# Mutating a nanobody against a Cro/Cl family transcriptional regulator

The target was a Cro/Cl family transcriptional regulator from Comamonadaceae.

Target sequence: MKHAAFAKRASTEAGGPTALARALGKSPSEISQWISGRRPIPAACAASLEKLTSVTRQDLFPDQYTQIWPELAQPSTPGKEVGND

Starting nanobody, numbered sequentially along the chain: QVQLQESGGGLVQPGGSLRLSCAASGFTFSVFTMGWFRQAPGKEREFVAASSSRGGSTNYADSVKGRFTISTDNAKNTVYLQMNSLNSGDTAVYYCAARLGADPWPRLEKDFHYWGQGTQVTVSS

In silico complex, binder last:
């Protein structure tokens, strides 16, 4: 499952699941359940994981991330205002 | 497994300088904040300096500002502490520490996940 692979990558980057758990305010048991694939990574943890590791919210929720985090919908870059530079 | 290995401690006269090094392995250095703490005999371990490997931000304890400089070499996974104008109040065991994340705010011992064994710095005439 994709979440298990991302959890393992995040844990490896952190030097192990204990440090990752502490940084996220989670138990090591919760991190182990993510790595084993027993449970998916909750959406509520995704922003923190992105801040701490290379795993992104888009990695974890490729089909829903703009619905979950509307600020990640492609920001309109409307360019210049009409009629003035 | 994670290892932090300090080196460069020793005996120095007041006003002298030392450069401490800490070689790190077992984690992705670029997503960590590296720090130095010190512990004098009979005292609690205290924050000295920290540097975010990702953002380049640094923080220093007031007692060392202007005298100590923290730096990193990301290619070597190594953090340094250049200590100048040393005085007897700087005598301590110096510990390298590592914390996941680039946020420079956490300065407490409990915020750091990995620790070296320490290197002794003694300032005496």
């Amino acid at each position: 499952m994709k979440h298990a692979a991302f959890a393992k990558r995040a844990s490896t980057e952190a030097g192990g699941p204990t440090a990752l758990a502490r940084a996220l305010g989670k138990s090591p048991s919760e991190i182990s359940q993510w790595i084993s694939g027993r449970r998916p990574i909750p959406a509520a943890c995704a922003a923190s994981l992105e801040k701490l590791t290379s795993v992104t919210r888009q990695d974890l929720f490729p089909d829903q991330y703009t619905q979950i985090w509307p600020e990640l919908a492609q920001p309109s870059t409307p360019g210049k205002e009409v009629g003035n530079d | 497994q994670v290892q932090l290995q300090e080196s460069g401690g020793g005996l120095v006269q007041p006003g002298g300088s030392l450069r401490l090094s800490c070689a790190a392995s077992g984690f992705t250095f670029s997503v960590f904040t590296m720090g130095w703490f010190r512990q004098a005999p009979g005292k609690e371990r205290e924050f000295v300096a920290a540097s975010s490997s990702r953002g380049g931000s640094t923080n220093y304890a007031d007692s060392v500002k202007g005298r100590f400089t923290i730096s990193t070499d990301n290619a070597k996974n190594t953090v340094y502490l250049q200590m100048n104008s040393l005085n007897s109040g700087d005598t301590a065991v110096y510990y390298c520490a590592a914390r996941l994340g680039a946020d420079p705010w956490p300065r407490l011992e409990k915020d750091f996940h990995y620790w070296g064994q320490g290197t002794q710095v003694t300032v005496s005439s």

All structures and binding effects described here were predicted by computation, and none was measured.

1. The first mutant combined T28H and F32Y in CDR1, and was computed to be strongly unfavorable relative to its parent, the starting nanobody. In the parent, T28 lay against target E13, with a hydrogen bond joining their backbones, while F32 rested on target A14. The mutant could not be placed reliably on the target. Both new side chains were larger, so crowding was a possible cause, but neither mutation could be blamed individually.

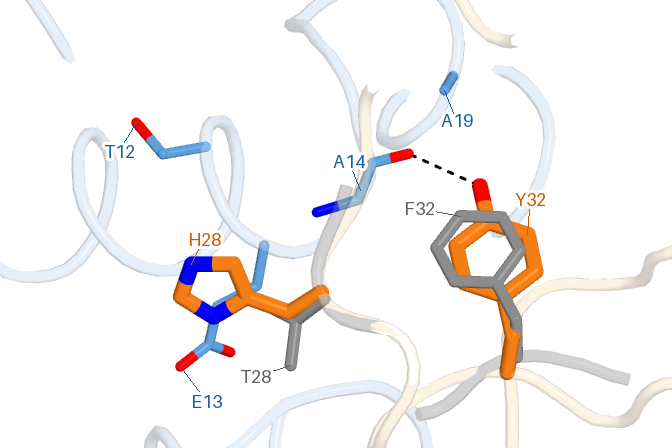
F32Y and T28H beside target T12, E13, A14 and A19, with old side chains in gray, new ones in orange and target residues in blue. In every panel, a dashed line is a polar contact in that particular model; the text counts only contacts that most of the models share.

2. With F32W in CDR1 and Y114D in CDR3, the modelled interface deteriorated sharply. The parent's Y114 had hydrogen-bonded to the backbone of target A14 and covered target A14, G15 and A19, with F32 also meeting A14. No dependable binding arrangement emerged for the mutant. A short, charged aspartate probably made a poor cover for these small, uncharged residues, although the bulkier tryptophan may also have contributed.

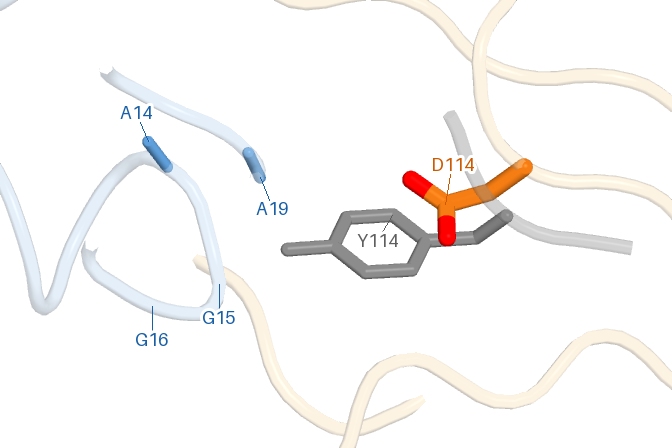
Y114D with target A14, G15, G16 and A19.

3. Pairing V31Y in CDR1 with R54N in CDR2 was computed to be highly unfavorable. Both original residues were peripheral: V31 grazed target E13 and L52, and R54 just reached target K51 and T53. Even so, the mutant's position on the target became uncertain. Such light contacts did not explain so large a loss.

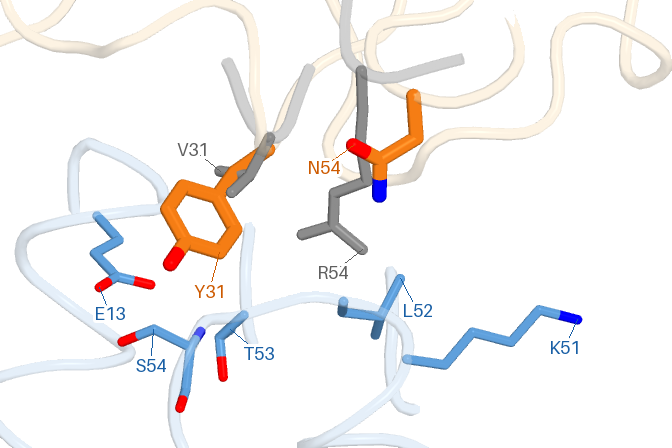
V31Y and R54N, overlaid on the parent's pose, near target E13, K51, L52, T53 and S54.

4. The CDR3 mutations L100I and Y114K made the modelled interface deteriorate severely. L100 had occupied a hydrophobic patch formed by target A14, L20, A23 and L52, next to the surface covered by the binder's Y114. The mutant had no convincing bound structure. Isoleucine retained the nonpolar character but branched closer to the backbone, and lysine replaced a ring with a flexible, charged chain. Either could have spoiled the fit.

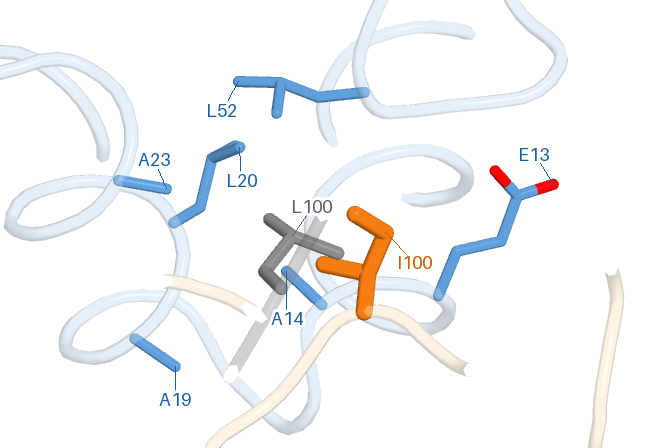
L100I among target E13, A14, A19, L20, A23 and L52.

5. A mutant carrying F32V and Y114F was computed to be very unfavorable. Both parental rings had touched target A14, and without the original pair no reliable placement was found. Phenylalanine at 114 lacked the tyrosine hydroxyl, the likely donor to the backbone of target A14, while valine shortened the reach of position 32. The hydroxyl may have mattered, but this pair did not isolate its effect.

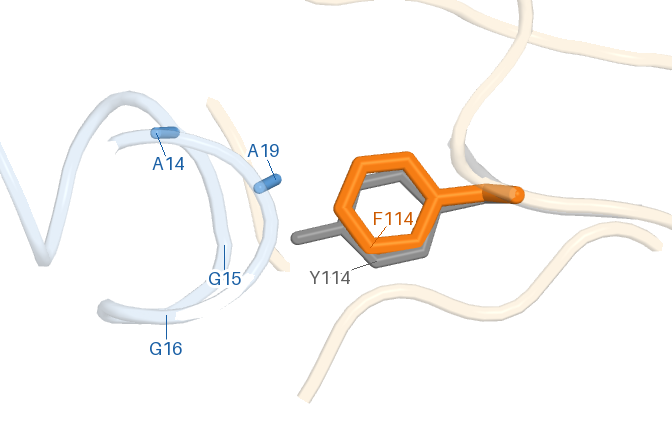
Y114F, superimposed on the parent's pose, with target A14, G15, G16 and A19.

6. When V31Y was combined with Y114L, the modelled interface deteriorated greatly. V31 had only skimmed target E13 and L52, whereas Y114 had supplied both packing and a hydrogen bond around target A14. The mutant's contacts could not be established. Leucine offered neither a flat ring nor a hydroxyl, suggesting that hydrophobicity alone was insufficient at 114, though V31Y remained an alternative explanation.

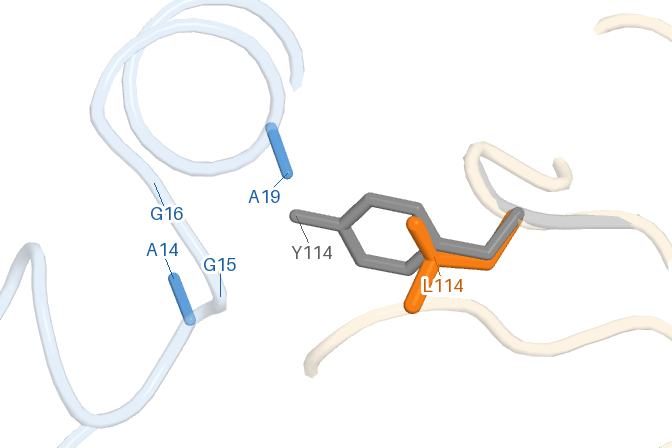
Y114L, laid onto the parent's pose, beside target A14, G15, G16 and A19.

7. T28N and L100Q together were computed to be markedly unfavorable. In the parent, T28 met target E13 and L100 sat among the target's alanines and leucines; the mutant settled into no trustworthy arrangement. Asparagine could in principle have kept the backbone hydrogen bond at 28. Glutamine was therefore the likelier culprit on chemical grounds, since burying an amide among nonpolar side chains usually leaves its hydrogen-bonding groups unsatisfied.

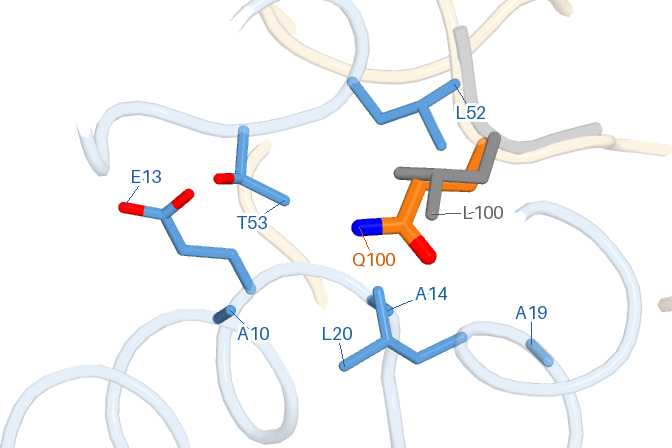
L100Q, overlaid on the parent's pose, with target residues including A14, A19, L20 and L52.

8. Introducing F32H and L100F caused the modelled interface to deteriorate steeply. F32 and L100 had converged on target A14, with L100 extending to target L20, A23 and L52. The mutant could not be positioned with confidence. A rigid phenyl ring may have been too large for the space that leucine filled, but this comparison alone could not separate that from the greater polarity at 32.

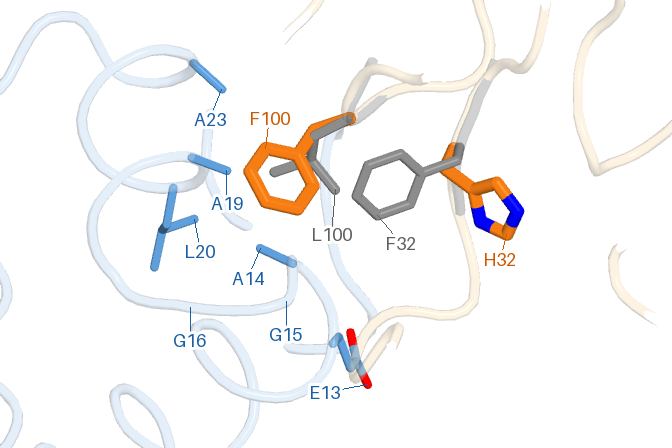
L100F and F32H, placed on the parent's pose, near target E13, A14, A19, L20 and A23.

9. S53A in CDR2 and H113F in CDR3 were computed to be favorable. H113 had rested against target A19 alone, whereas F113 spread across T18, A19 and R22 on the target helix. The nonpolar ring plausibly suited the methyl groups of threonine and alanine and the aliphatic stem of arginine. Binder position 53 made no persistent contact before or after, although an indirect contribution was possible. This mutant became the parent, carrying both mutations forward.

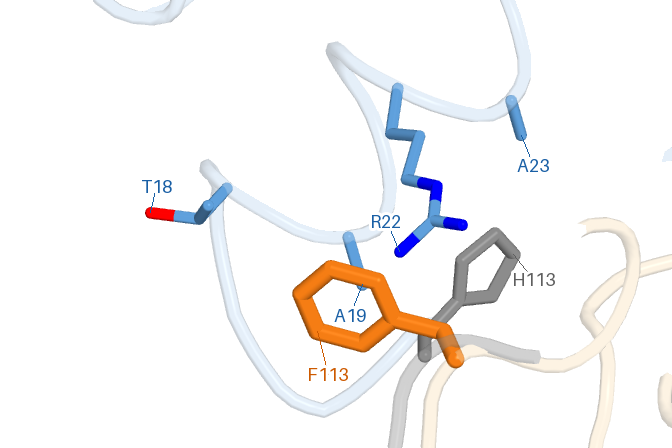
H113F with target T18, A19, R22 and A23.

10. On the new parent, the adjacent CDR1 mutations G26R and F27L were computed to be strongly unfavorable. G26 had brushed target T12 and G15, but R26 brushed only G15. Likewise, F27 had lightly touched the target from T12 through G15, while L27 reached just E13 and G15. These faint losses hardly accounted for the outcome. Replacing a flexible glycine or an aromatic residue that often supports CDR1 may have altered the loop's shape.

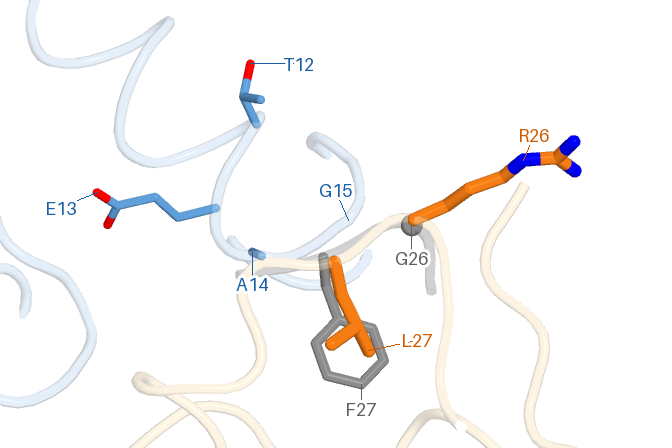
F27L and G26R alongside target T12, E13, A14 and G15.

11. After G101A and Y114G were introduced into CDR3, the modelled interface deteriorated drastically. In this parent, Y114 hydrogen-bonded to the backbone of target A14 and leaned on target A19, while G101 made glancing contact with target L52. The mutant yielded no reliable complex. Removing the entire tyrosine side chain was a plausible cause, although the added methyl group at 101 could also have strained the loop.

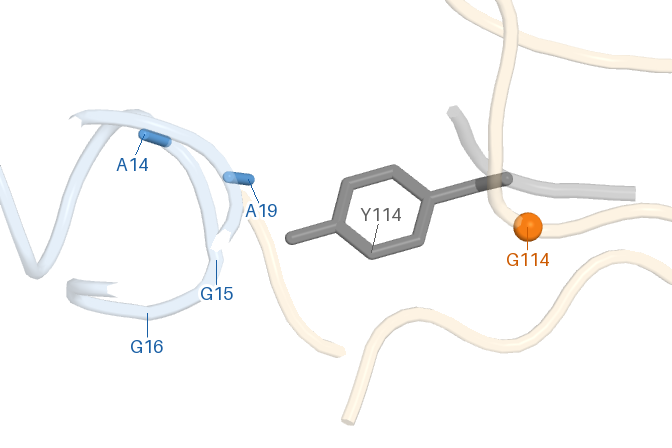
Y114G, superimposed on the parent's pose, near target A14, G15, G16 and A19.

12. With F32H in CDR1 and W105S in CDR3, the modelled interface improved. H32 lay against target A14 just as phenylalanine had, and neither residue at 105 consistently touched the target, so the contacts did not explain the gain. Histidine was evidently acceptable at 32 in this setting, which pointed toward L100F as the problem in mutant 8, albeit in a different parent. Both mutations were retained in the new parent.

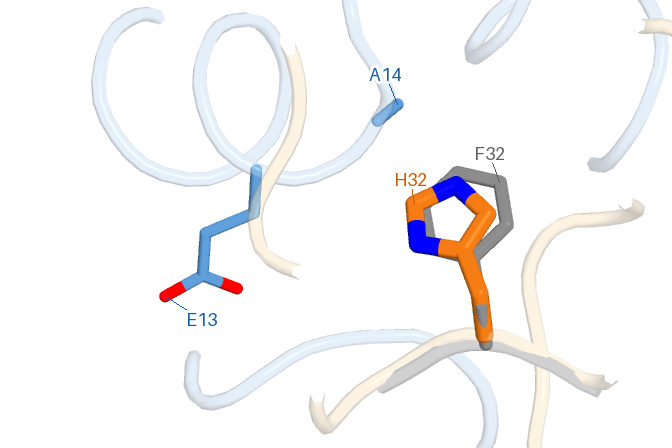
F32H next to target E13 and A14.

13. The CDR1 pair T28S and V31F was computed to be unfavorable. S28 preserved both the backbone hydrogen bond and the packing with target E13. F31 pressed against target E13, L52, T53 and S54, where valine had only grazed E13, L52 and T53. Broader contact thus did not ensure better predicted binding. The ring may have fitted this partly polar edge awkwardly, or the lost threonine methyl group may have mattered.

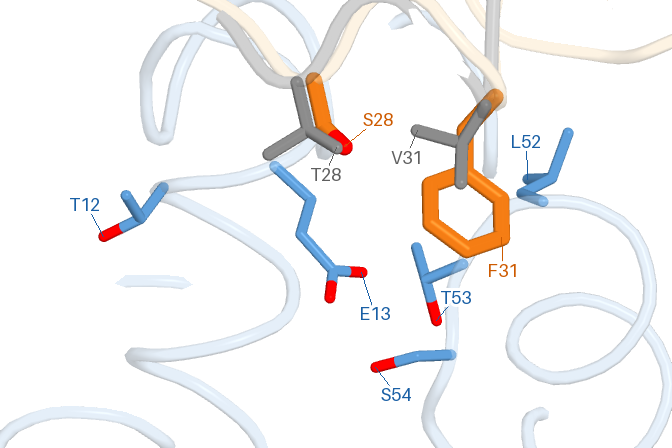
V31F and T28S with target T12, E13, L52, T53 and S54.

14. P104V and K110S, both in CDR3, left the modelled interface essentially unchanged. Position 104 had no lasting contact with the target as either proline or valine. K110 had hydrogen-bonded to target R22 through its own backbone, and S110 did the same, which probably explained why the side chain could be exchanged. The parent was kept without either mutation.

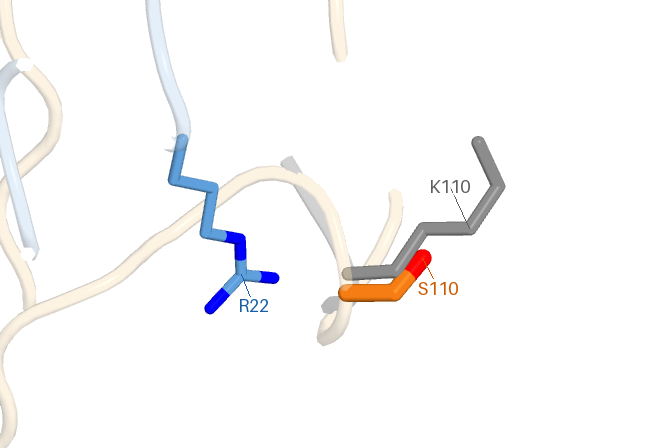
K110S beside target R22.

15. Combining T28S with G101F was computed to be highly unfavorable. The parent's T28 had bonded to the backbone of target E13, and G101 had sat at the fringe of target L52, but the mutant had no well-defined placement. Because serine had preserved the contacts of position 28 in mutant 13, suspicion fell mainly on G101F. A large ring immediately after the binder's L100 might have crowded the target or distorted CDR3.

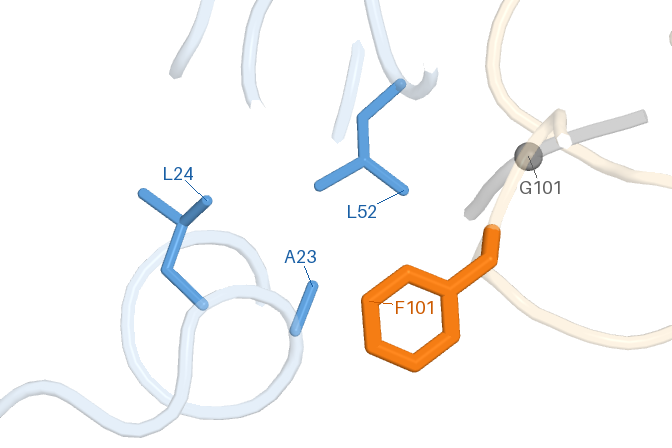
G101F near target A23, L24 and L52.

16. For the mutant bearing G26R and F113N, the modelled interface deteriorated severely. F113 had covered target T18, A19 and R22, while G26 had lightly met target T12 and G15. No credible bound arrangement remained. A small, polar asparagine probably could not replace the ring on the helix, but G26R had also appeared in the strongly unfavorable mutant 10 and could have shared responsibility.

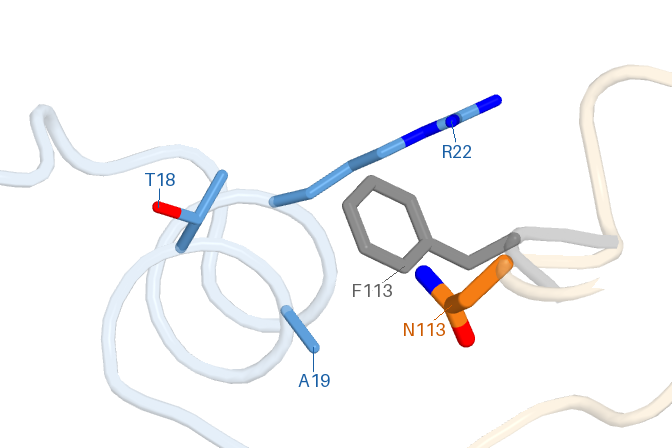
F113N, laid onto the parent's pose, with target T18, A19 and R22.

17. F27L together with F113K was computed to be very unfavorable. The parent's F27 had skirted target T12 through G15, and F113 had lain along the helix bearing target R22. The mutant's placement was too uncertain to assign contacts. Lysine would have brought a positive charge near that arginine while removing the aromatic surface. F27L, also present in mutant 10, was another possible cause.

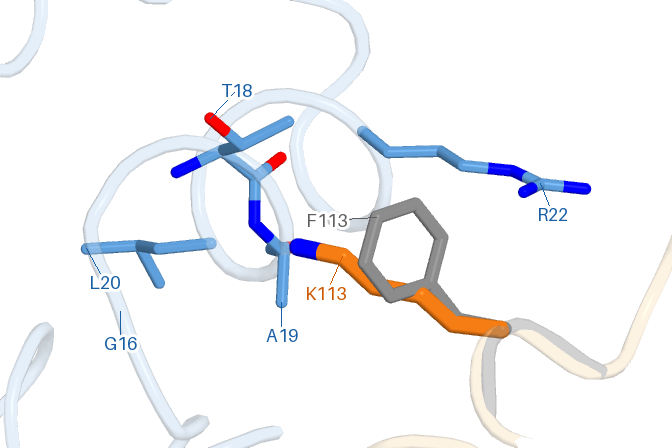
F113K, overlaid on the parent's pose, beside target G16, T18, A19, L20 and R22.

18. When V31L in CDR1 was paired with G55T in CDR2, the modelled interface improved. L31 settled against target E13 and T53, which valine had scarcely reached, and the binder's Y114 gained packing against target G15. Leucine may have supplied useful length without the rigid bulk of the rings tried at 31. Position 55 made no sustained contact in either form, though an effect on loop shape was possible. Both mutations passed into the new parent.

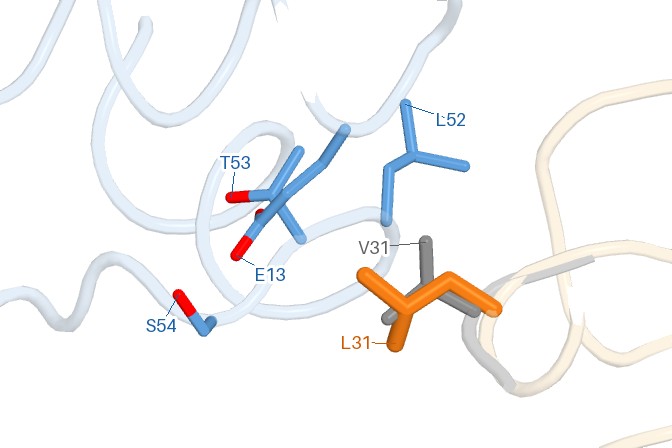
V31L with target E13, L52, T53 and S54.

19. G26K and F113L were computed to be unfavorable. K26 kept glycine's marginal contacts with target T12 and G15, and L113 still met target T18, A19 and R22. Elsewhere, the binder's H32 even gained a hydrogen bond to the backbone of target A14, and its L100 gained packing against target L20. The contacts therefore did not explain the decline. Leucine may have covered the helix less fully than phenylalanine, or CDR1 may have preferred glycine. The parent was retained.

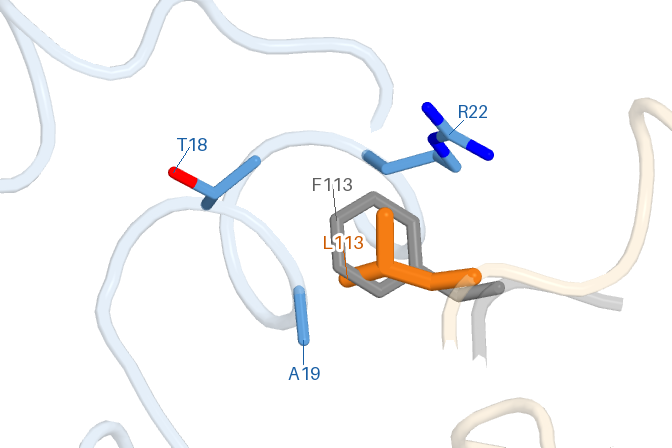
F113L against target T18, A19 and R22.

The best design overall was mutant 18, which carried V31L, F32H, S53A, G55T, W105S and H113F. It was computed to be far more favorable than the starting nanobody, and its interface was predicted with confidence.

Final sequence: QVQLQESGGGLVQPGGSLRLSCAASGFTFSLHTMGWFRQAPGKEREFVAASSARTGSTNYADSVKGRFTISTDNAKNTVYLQMNSLNSGDTAVYYCAARLGADPSPRLEKDFFYWGQGTQVTVSS

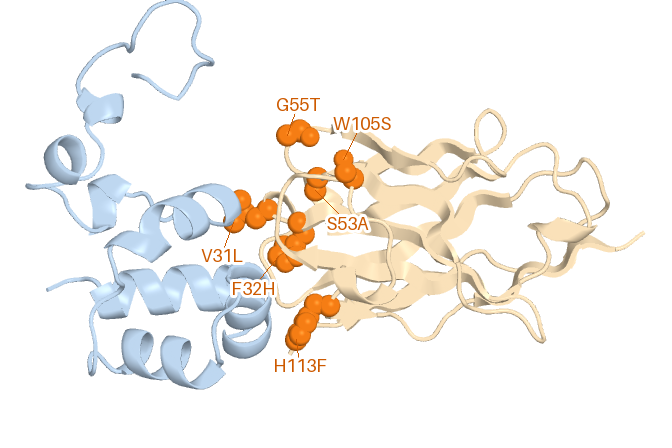
The whole final complex, with the target in pale blue, the binder in pale orange and side chains that differ from the start as orange spheres.

The predictions favored a binder that covered the target's small residues A14, G15 and A19 and hydrogen-bonded to the nearby backbone. At the center, they favored leucine at binder position 100, against target A14, A23 and L52, and tyrosine at 114, which in the final model lay over target G15 and A19 and bonded to the backbones of A14 and G15. Every mutant that altered either position fared far worse, even with conservative substitutions, although each also carried a second mutation. At 113, the preferred residue was phenylalanine, a nonpolar ring spanning target T18, A19 and R22.

In CDR1, the predictions favored threonine at 28 against target E13, a medium-sized aliphatic leucine at 31 reaching target E13 and T53, and a compact ring such as histidine at 32 over target A14. Around the edge, the binder's V2 rested on target G15, its R54 bonded to the backbone of target K51, and the backbone of its K110 bonded to target R22, a role that serine also filled.

The changes to avoid, as far as paired mutations could show, were replacing the binder's L100 or Y114, putting polar, charged or aliphatic residues in place of F113, adding aromatic bulk at 31, and disturbing G26, F27 or G101 despite their light contacts. Binder positions 53, 55, 104 and 105, which had no steady contact with the target, tolerated the substitutions tried. Overall, the predictions favored keeping the central contacts intact and extending them with nonpolar side chains sized to the neighboring surface.